Engineer: How does a nanobody hold on to a mostly helical surface where acidic side chains sit beside hydrophobic ones? Charged groups need partners or water, while greasy ones favor burial. The target is a PRD domain-containing protein from Streptobacillus, possibly just one domain of it.

Target sequence: MENLKMRVDILKQAGVIDENISSNVLKVIDMFKDKYNISLNEENGSMLVTHLTMMLKRMRDGESINPLESEELEELKTFTVYENAKDIYSKIEESINQKIDENEHGFMMTHLVTLLGGN

Starting nanobody: QVQLQESGGGLVQPGGSLRLSCAASGLSIRINPVSWYRQAPGKERELVATTGLLGRRTQYADSVKGRFTISRDNAKNTVSLQMNSLKPEDTAVYYCNLRSYIAGITTDYWGQGTQVTVSS

Analyst: All structures and outcomes here are computed, with each verdict coming from a predicted interface and none from an assay. Numbering is sequential along each chain, not an antibody scheme.

At the start, the binder's CDR2 loop lies against the target's Glu71, Glu72, Glu75, Thr78, Phe79 and Thr110. CDR3 reaches the target's Met47, Arg58 and Phe107, and CDR1 touches its Thr114. Each step makes one replacement in the best binder design so far.

Engineer: Would Leu54Gly, in CDR2, hurt how this binder sticks to the target?

Analyst: Yes, it's predicted to hurt. Leu54 rests against the target's Phe79, and with glycine the binder has no reliable modelled position. Removing the side chain probably leaves that hydrophobic ring uncovered.

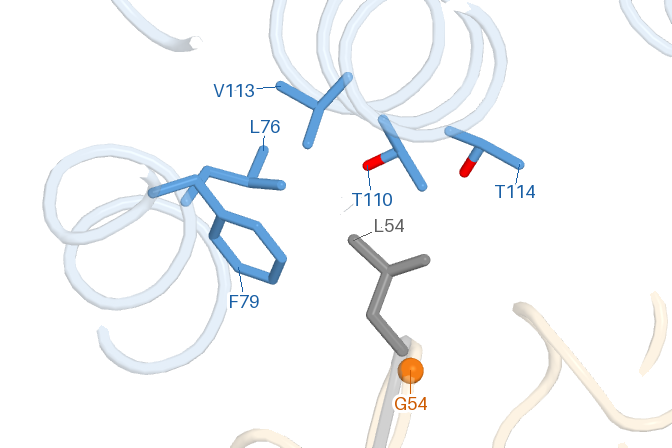
Leu54Gly laid onto the earlier design's pose near target Leu76, Phe79 and Val113, with the old side chain gray, the new residue orange and target residues blue. Each close-up shows one of several predicted models, with close polar atoms joined by dashes; the text counts only contacts that most of the models share.

Engineer: Determine whether binding rises after Arg56Phe, in the same loop.

Analyst: No, it falls in the prediction. Arg56 lies against the target's Glu75 and Phe79, hydrogen-bonds to Thr78, and bonds to Glu75 through its backbone. The phenylalanine variant has no dependable placement. A rigid ring may fit this partly polar spot poorly.

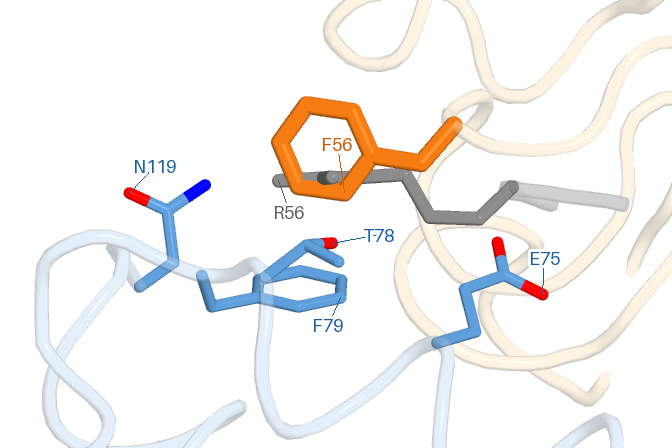
Arg56Phe with target Glu75, Thr78 and Phe79.

Engineer: Verdict on Arg56Asn?

Analyst: Neutral, as predicted. Asparagine keeps the backbone bond to the target's Glu75 and the packing against Glu75 and Phe79, but loses the bond to Thr78. That bond and the positive charge both seem dispensable. With no gain, Arg56 stays.

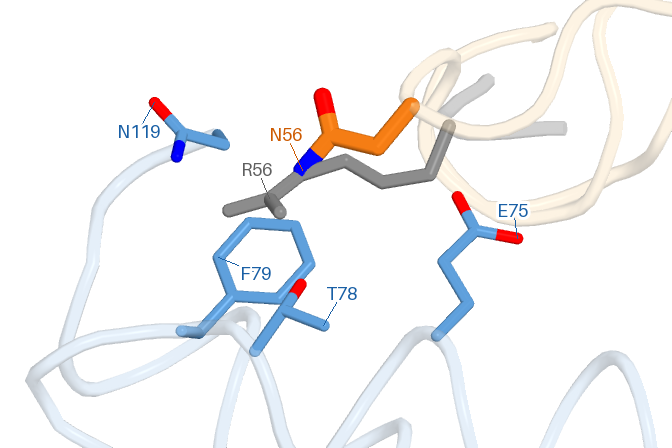
Arg56Asn with target Glu75, Thr78 and Phe79.

Engineer: Is Ala103Ser, in CDR3, a gain-of-affinity replacement?

Analyst: No, it reduces predicted affinity. The backbone of Ala103 hydrogen-bonds to the target's Arg58, and with serine the complex becomes uncertain. Serine has the same backbone groups, so that contact doesn't explain the loss. The added hydroxyl may simply lack a partner.

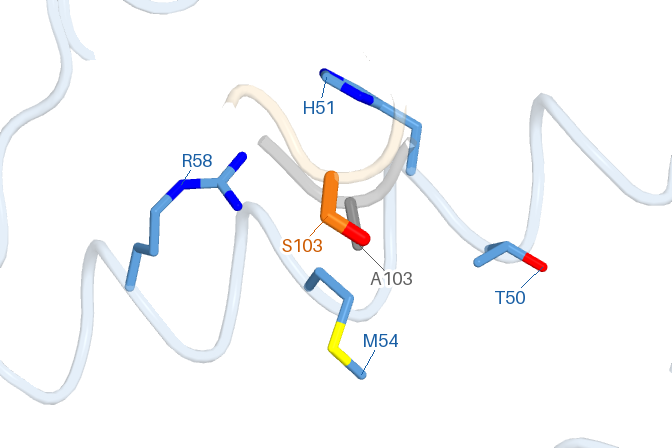
Ala103Ser with target His51, Met54 and Arg58.

Engineer: Arg56Tyr: good idea or bad idea for binding?

Analyst: Bad idea; predicted binding drops. No trustworthy arrangement replaces arginine's contacts with the target's Glu75, Thr78 and Phe79. Both aromatics do poorly where asparagine is tolerated, which suggests the ring is the problem, with or without a hydroxyl.

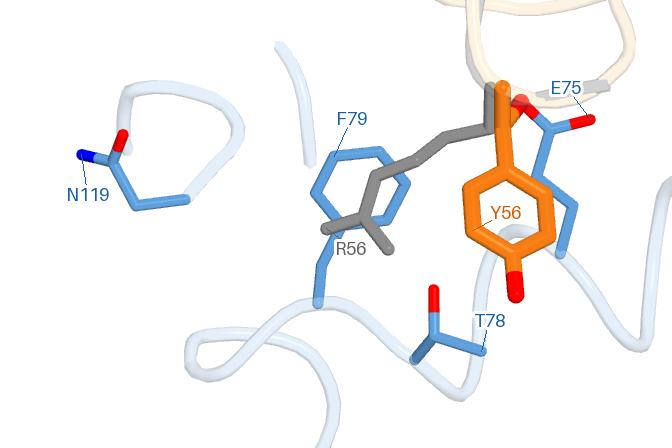
Arg56Tyr with target Glu75, Thr78 and Phe79.

Engineer: Is the Ile102Arg variant, changed in CDR3, worse at binding than the best design so far?

Analyst: No, it is predicted to be far better, and it becomes the best design so far. Ile102 lies against the target's Met47, whereas arginine finds no consistent partner in this model. The gains appear elsewhere: the binder's Ile31 now meets Met47, and Leu54 adds packing against the target's Leu76 and a backbone bond to Glu75. Arginine, comfortable in water, may let the loops settle differently, but its own contacts don't explain the improvement.

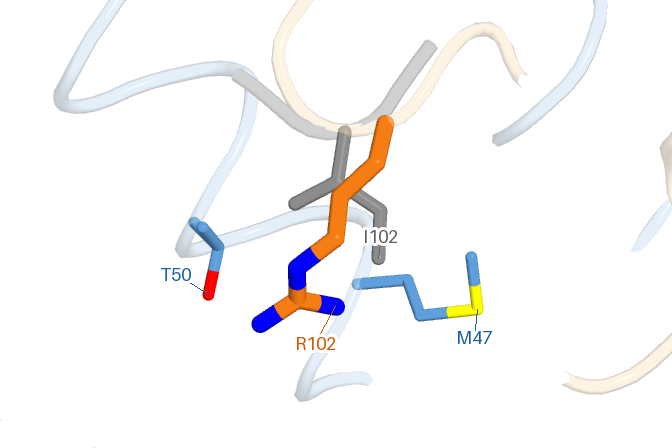
Ile102Arg with target Met47 and Thr50.

Engineer: Would Arg57Phe, in CDR2, hurt binding?

Analyst: Yes, it's predicted to hurt badly. Arg57 forms a salt bridge with the target's Glu72, hydrogen-bonds to the backbone of Glu71, and lies along Glu71 and Glu75. Phenylalanine yields no credible docking, probably because it offers this acidic cluster neither charge nor hydrogen bonds.

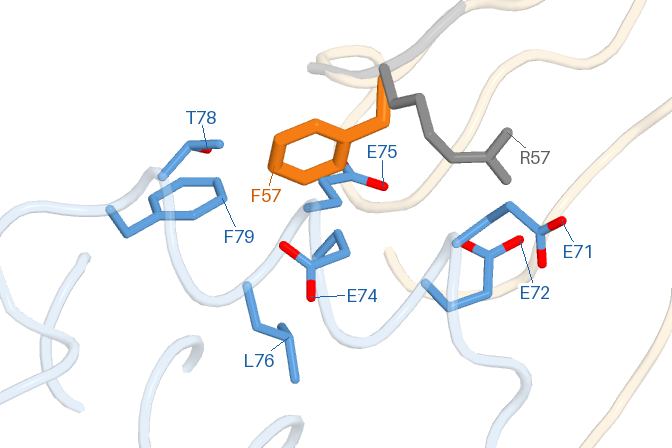
Arg57Phe laid onto the earlier design's pose near target Glu71, Glu72 and Glu75.

Engineer: Determine whether binding rises after Gly104Ala, in CDR3.

Analyst: No, predicted binding falls. Gly104 makes a backbone hydrogen bond to the target's His51. Alanine loses it and touches the target's Ile65 and Phe107 instead. The methyl group seems to shift the loop, and the new hydrophobic contact doesn't repay the cost.

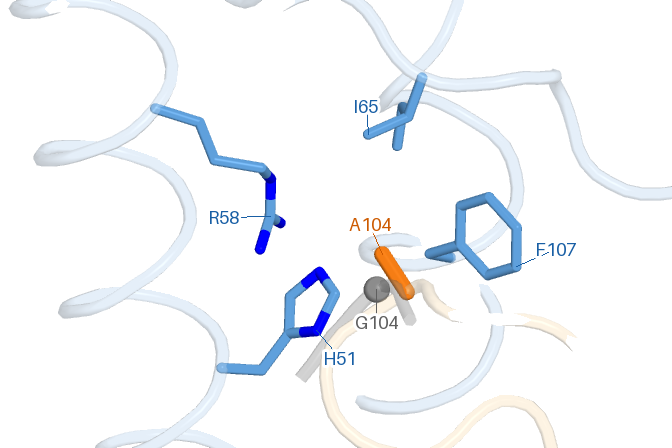
Gly104Ala with target His51, Ile65 and Phe107.

Engineer: Verdict on Gly52Ser, in CDR2?

Analyst: Detrimental, by prediction. Gly52 only grazes the target's Glu72 and Glu75. Serine gains a hydrogen bond to Glu75, but the binder's Leu53 and Leu54 lose their backbone bonds to that residue, and its Pro33 loses contact with Glu72. The hydroxyl appears to compete with the loop's own backbone.

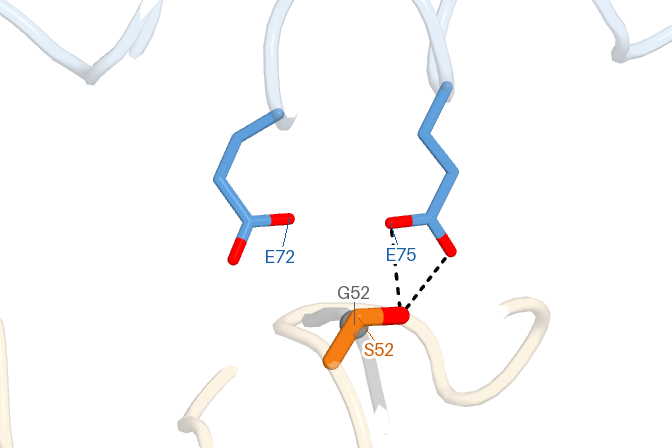
Gly52Ser with target Glu72 and Glu75.

Engineer: Is Leu53Asp, next door, a gain-of-affinity replacement?

Analyst: No, it sharply reduces predicted affinity. Leu53 nestles against the target's Glu72 and Thr110, with backbone bonds to Glu72 and Glu75. With aspartate, no convincing complex emerges. It likely sacrifices hydrophobic packing while placing a negative charge among glutamates that repel it.

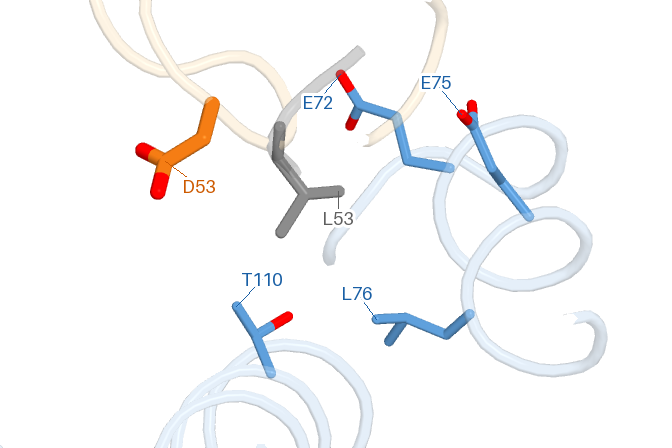
Leu53Asp with target Glu72, Glu75 and Thr110.

Engineer: Leu53Ile: good idea or bad idea for binding?

Analyst: Good idea; predicted affinity rises, and Ile53 is carried forward. Isoleucine keeps leucine's packing and backbone bonds and also reaches the target's Leu68, while the neighboring Leu54 gains contact with the target's Val113. Branching closer to the backbone seems to give a better fit at the same size and hydrophobicity.

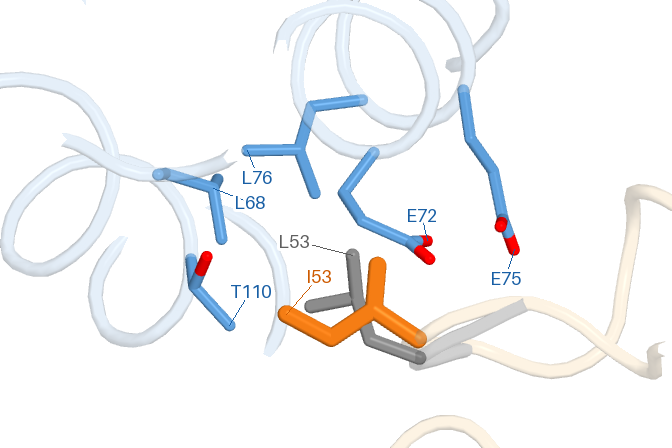
Leu53Ile with target Leu68, Glu72, Glu75 and Thr110.

Engineer: Is the Gly55Val variant, also in CDR2, worse at binding than the best design so far?

Analyst: Yes, it is predicted to be far worse. Gly55 bonds to the target's Glu75 through its backbone, and the valine variant cannot be placed with any certainty. Glycine allows backbone angles that other residues resist, and this turn may depend on them.

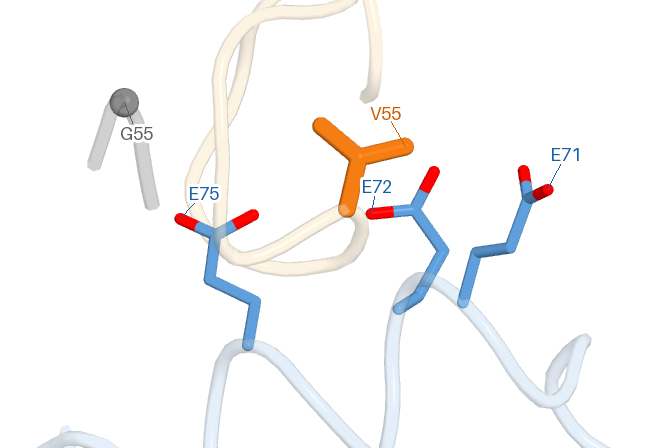
Gly55Val laid onto the earlier design's pose near target Glu71, Glu72 and Glu75.

Engineer: Would Ile31Gly, in CDR1, hurt how the binder sticks?

Analyst: No, it is expected to help, and this becomes the best design so far. Ile31 leans on the target's Met47, whereas glycine just brushes Thr110. Meanwhile the binder's Ile53 gains packing against the target's Glu75. Less bulk or more flexibility in CDR1 may let CDR2 seat more closely.

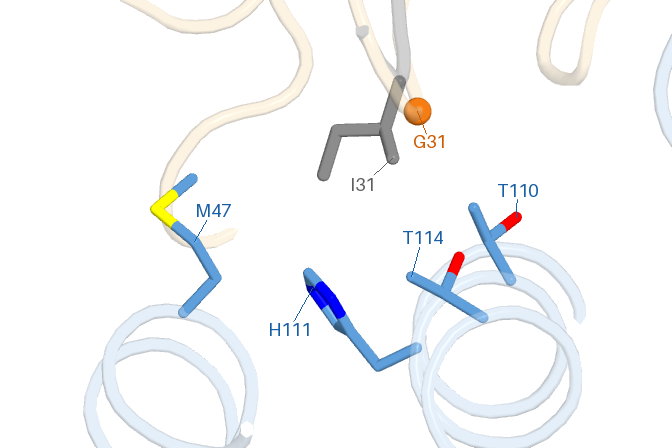
Ile31Gly with target Met47, Thr110 and Thr114.

Engineer: Determine whether binding rises after Leu54Val.

Analyst: No, it falls steeply in the prediction. Leu54 now touches the target's Leu76, Phe79 and Val113. Valine keeps the first two and the backbone bond to Glu75, and packs against Glu75 too, but no longer reaches Val113. The binder's Arg57 gains a backbone bond to Glu75, while its Tyr101 loses its hydrogen bond and packing with the target's Glu69. The shorter side chain probably underfills the pocket and shifts the binder.

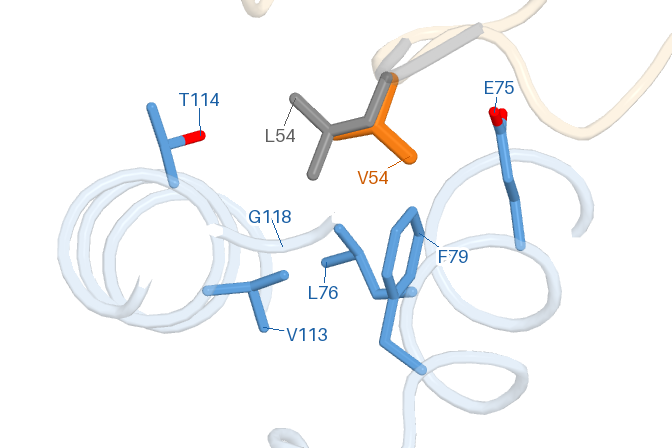
Leu54Val with target Glu75, Leu76, Phe79 and Val113.

Engineer: Verdict on Pro33Ile, in CDR1?

Analyst: Detrimental in the model. Both residues sit against the target's Glu72, but the binder's Ile53 loses its packing with Glu75. The local contact explains little; proline's compact, rigid ring may help position the neighboring loop.

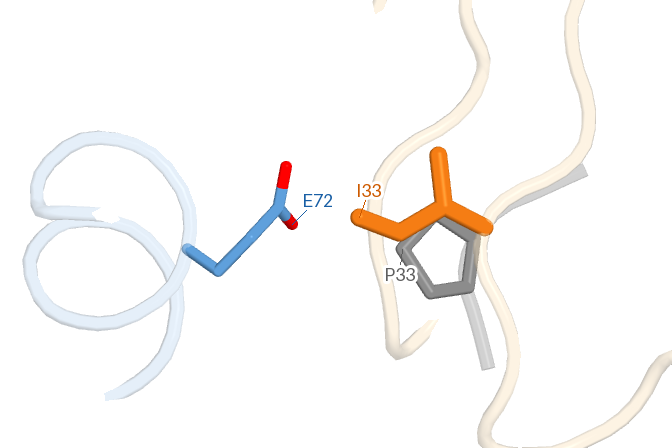
Pro33Ile with target Glu72.

Engineer: Is Gly52Ser a gain-of-affinity replacement now that Ile53 and Gly31 are in place?

Analyst: No, it again reduces predicted affinity. Serine bonds to the target's Glu75, which glycine hardly touches, but Ile53 loses its backbone bond and packing there, and Pro33 loses contact with the target's Glu72. The same trade in both backgrounds suggests this position needs to stay free of a side chain.

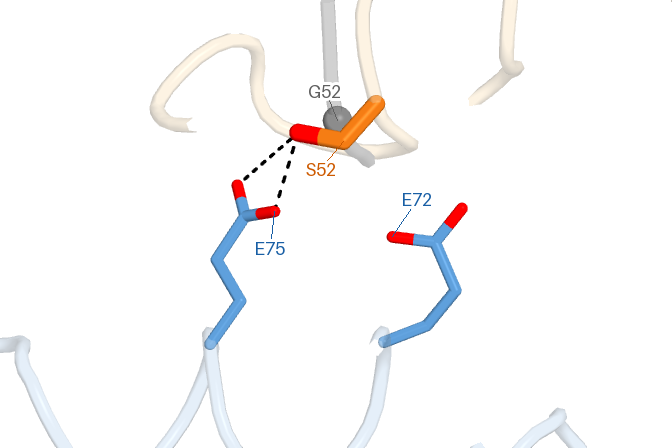
Gly52Ser with target Glu72 and Glu75.

Engineer: Gly55Glu: good idea or bad idea for binding?

Analyst: Bad idea; predicted binding drops a long way. Glycine's backbone bond to the target's Glu75 gives way to a complex with no well-defined geometry. Charge repulsion may contribute, but uncharged valine also does very poorly, so the loss of glycine's backbone freedom is the likelier shared cause.

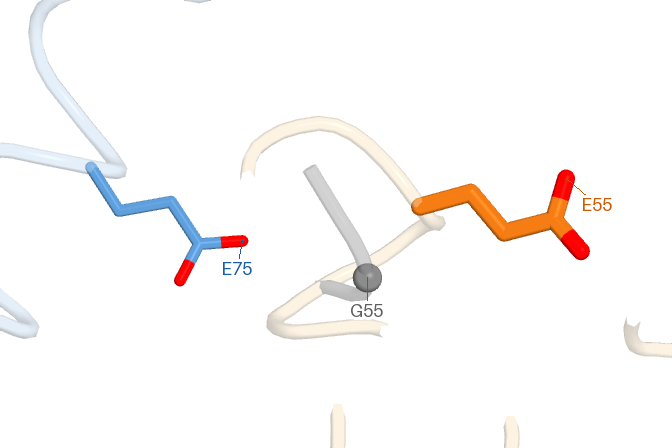
Gly55Glu with target Glu75.

Engineer: Is the Leu54Tyr variant worse at binding than the best design so far?

Analyst: Yes, far worse in the prediction. Tyrosine keeps the contacts with the target's Glu75, Leu76 and Phe79 but loses Val113. It reaches Thr114 and Asn119, and hydrogen-bonds to Thr114 and the backbone of Thr110. However, the binder's Ile53 comes away from Leu68 and Thr110, and its Tyr101 loses the bond to Glu69. The large ring seems to pry its neighbors loose. Taken with glycine and valine, this points to a leucine-sized pocket.

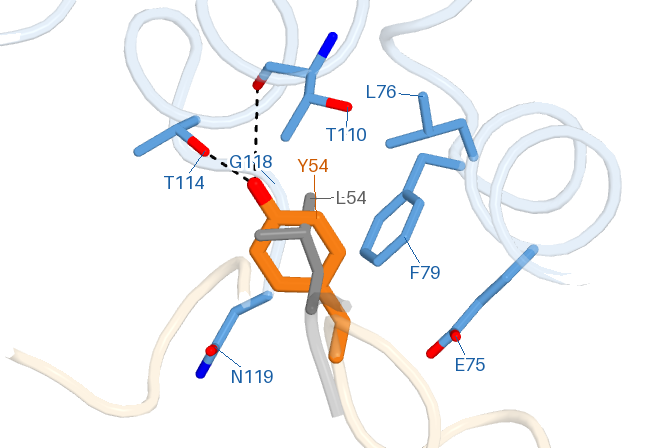
Leu54Tyr with target Leu76, Phe79, Thr110, Thr114 and Asn119.

Engineer: Would Arg30Ser, in CDR1, hurt binding?

Analyst: No, the prediction shows no real effect. Arg30 lies against the target's Thr114 and Asn119, hydrogen-bonding to Asn119 and the backbone of Thr114, while serine makes no lasting contact. These bonds near the target chain's end may be too exposed to water to add much. Arg30 stays.

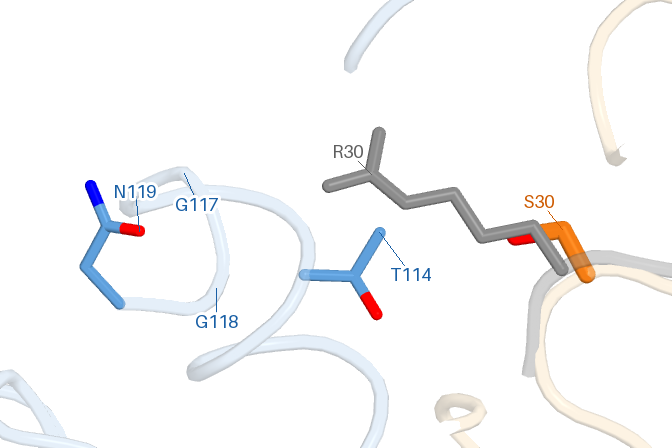
Arg30Ser with target Thr114 and Asn119.

Engineer: Which design comes out best overall?

Analyst: The one carrying Ile31Gly/Leu53Ile/Ile102Arg. It is predicted to bind far better than the start, and its interface is modelled with confidence. In this model Arg102 does rest against the target's Met47, and the binder's Arg99 forms a salt bridge with Glu69.

Final nanobody: QVQLQESGGGLVQPGGSLRLSCAASGLSIRGNPVSWYRQAPGKERELVATTGILGRRTQYADSVKGRFTISRDNAKNTVSLQMNSLKPEDTAVYYCNLRSYRAGITTDYWGQGTQVTVSS

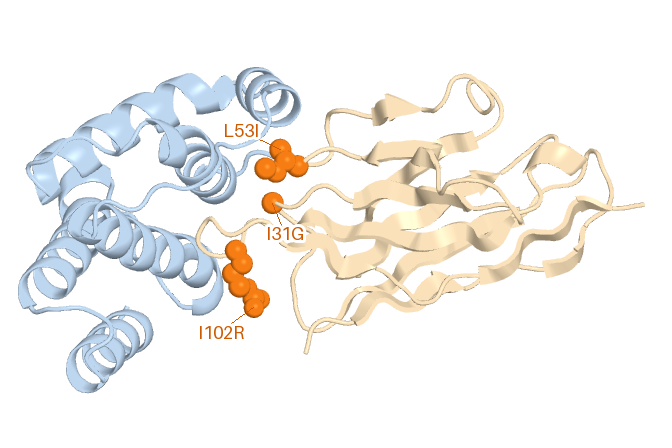
The whole final complex, with the target pale blue, the binder pale orange and the side chains that differ from the start as orange spheres.

Engineer: So what does this target want from a binder?

Analyst: The predictions favor a CDR2 whose backbone, from binder positions 53 to 56, hydrogen-bonds to the target's Glu75, with glycines at 52 and 55 apparently preserving that shape. They favor isoleucine at 53, against the target's Leu68 and Thr110, and leucine at 54, against Leu76, Phe79 and Val113. Arginine at 57 answers the charge of the target's Glu72, while 56 accepts polar arginine or asparagine.

In CDR3, they favor arginine over isoleucine at 102, and small Ala103 and Gly104, whose backbones bond to the target's Arg58 and His51. The binder's Arg99 and Tyr101 engage the target's Glu69, though neither is tested by replacement. In CDR1, glycine is preferred at 31 and proline at 33, and position 30 seems to matter little.

The predictions argue against acidic residues at 53 or 55, aromatic rings at 54, 56 or 57, a shorter side chain at 54, and added bulk at 52, 55, 103 or 104. Above all, they disfavor a new contact that costs the neighboring residues their fit.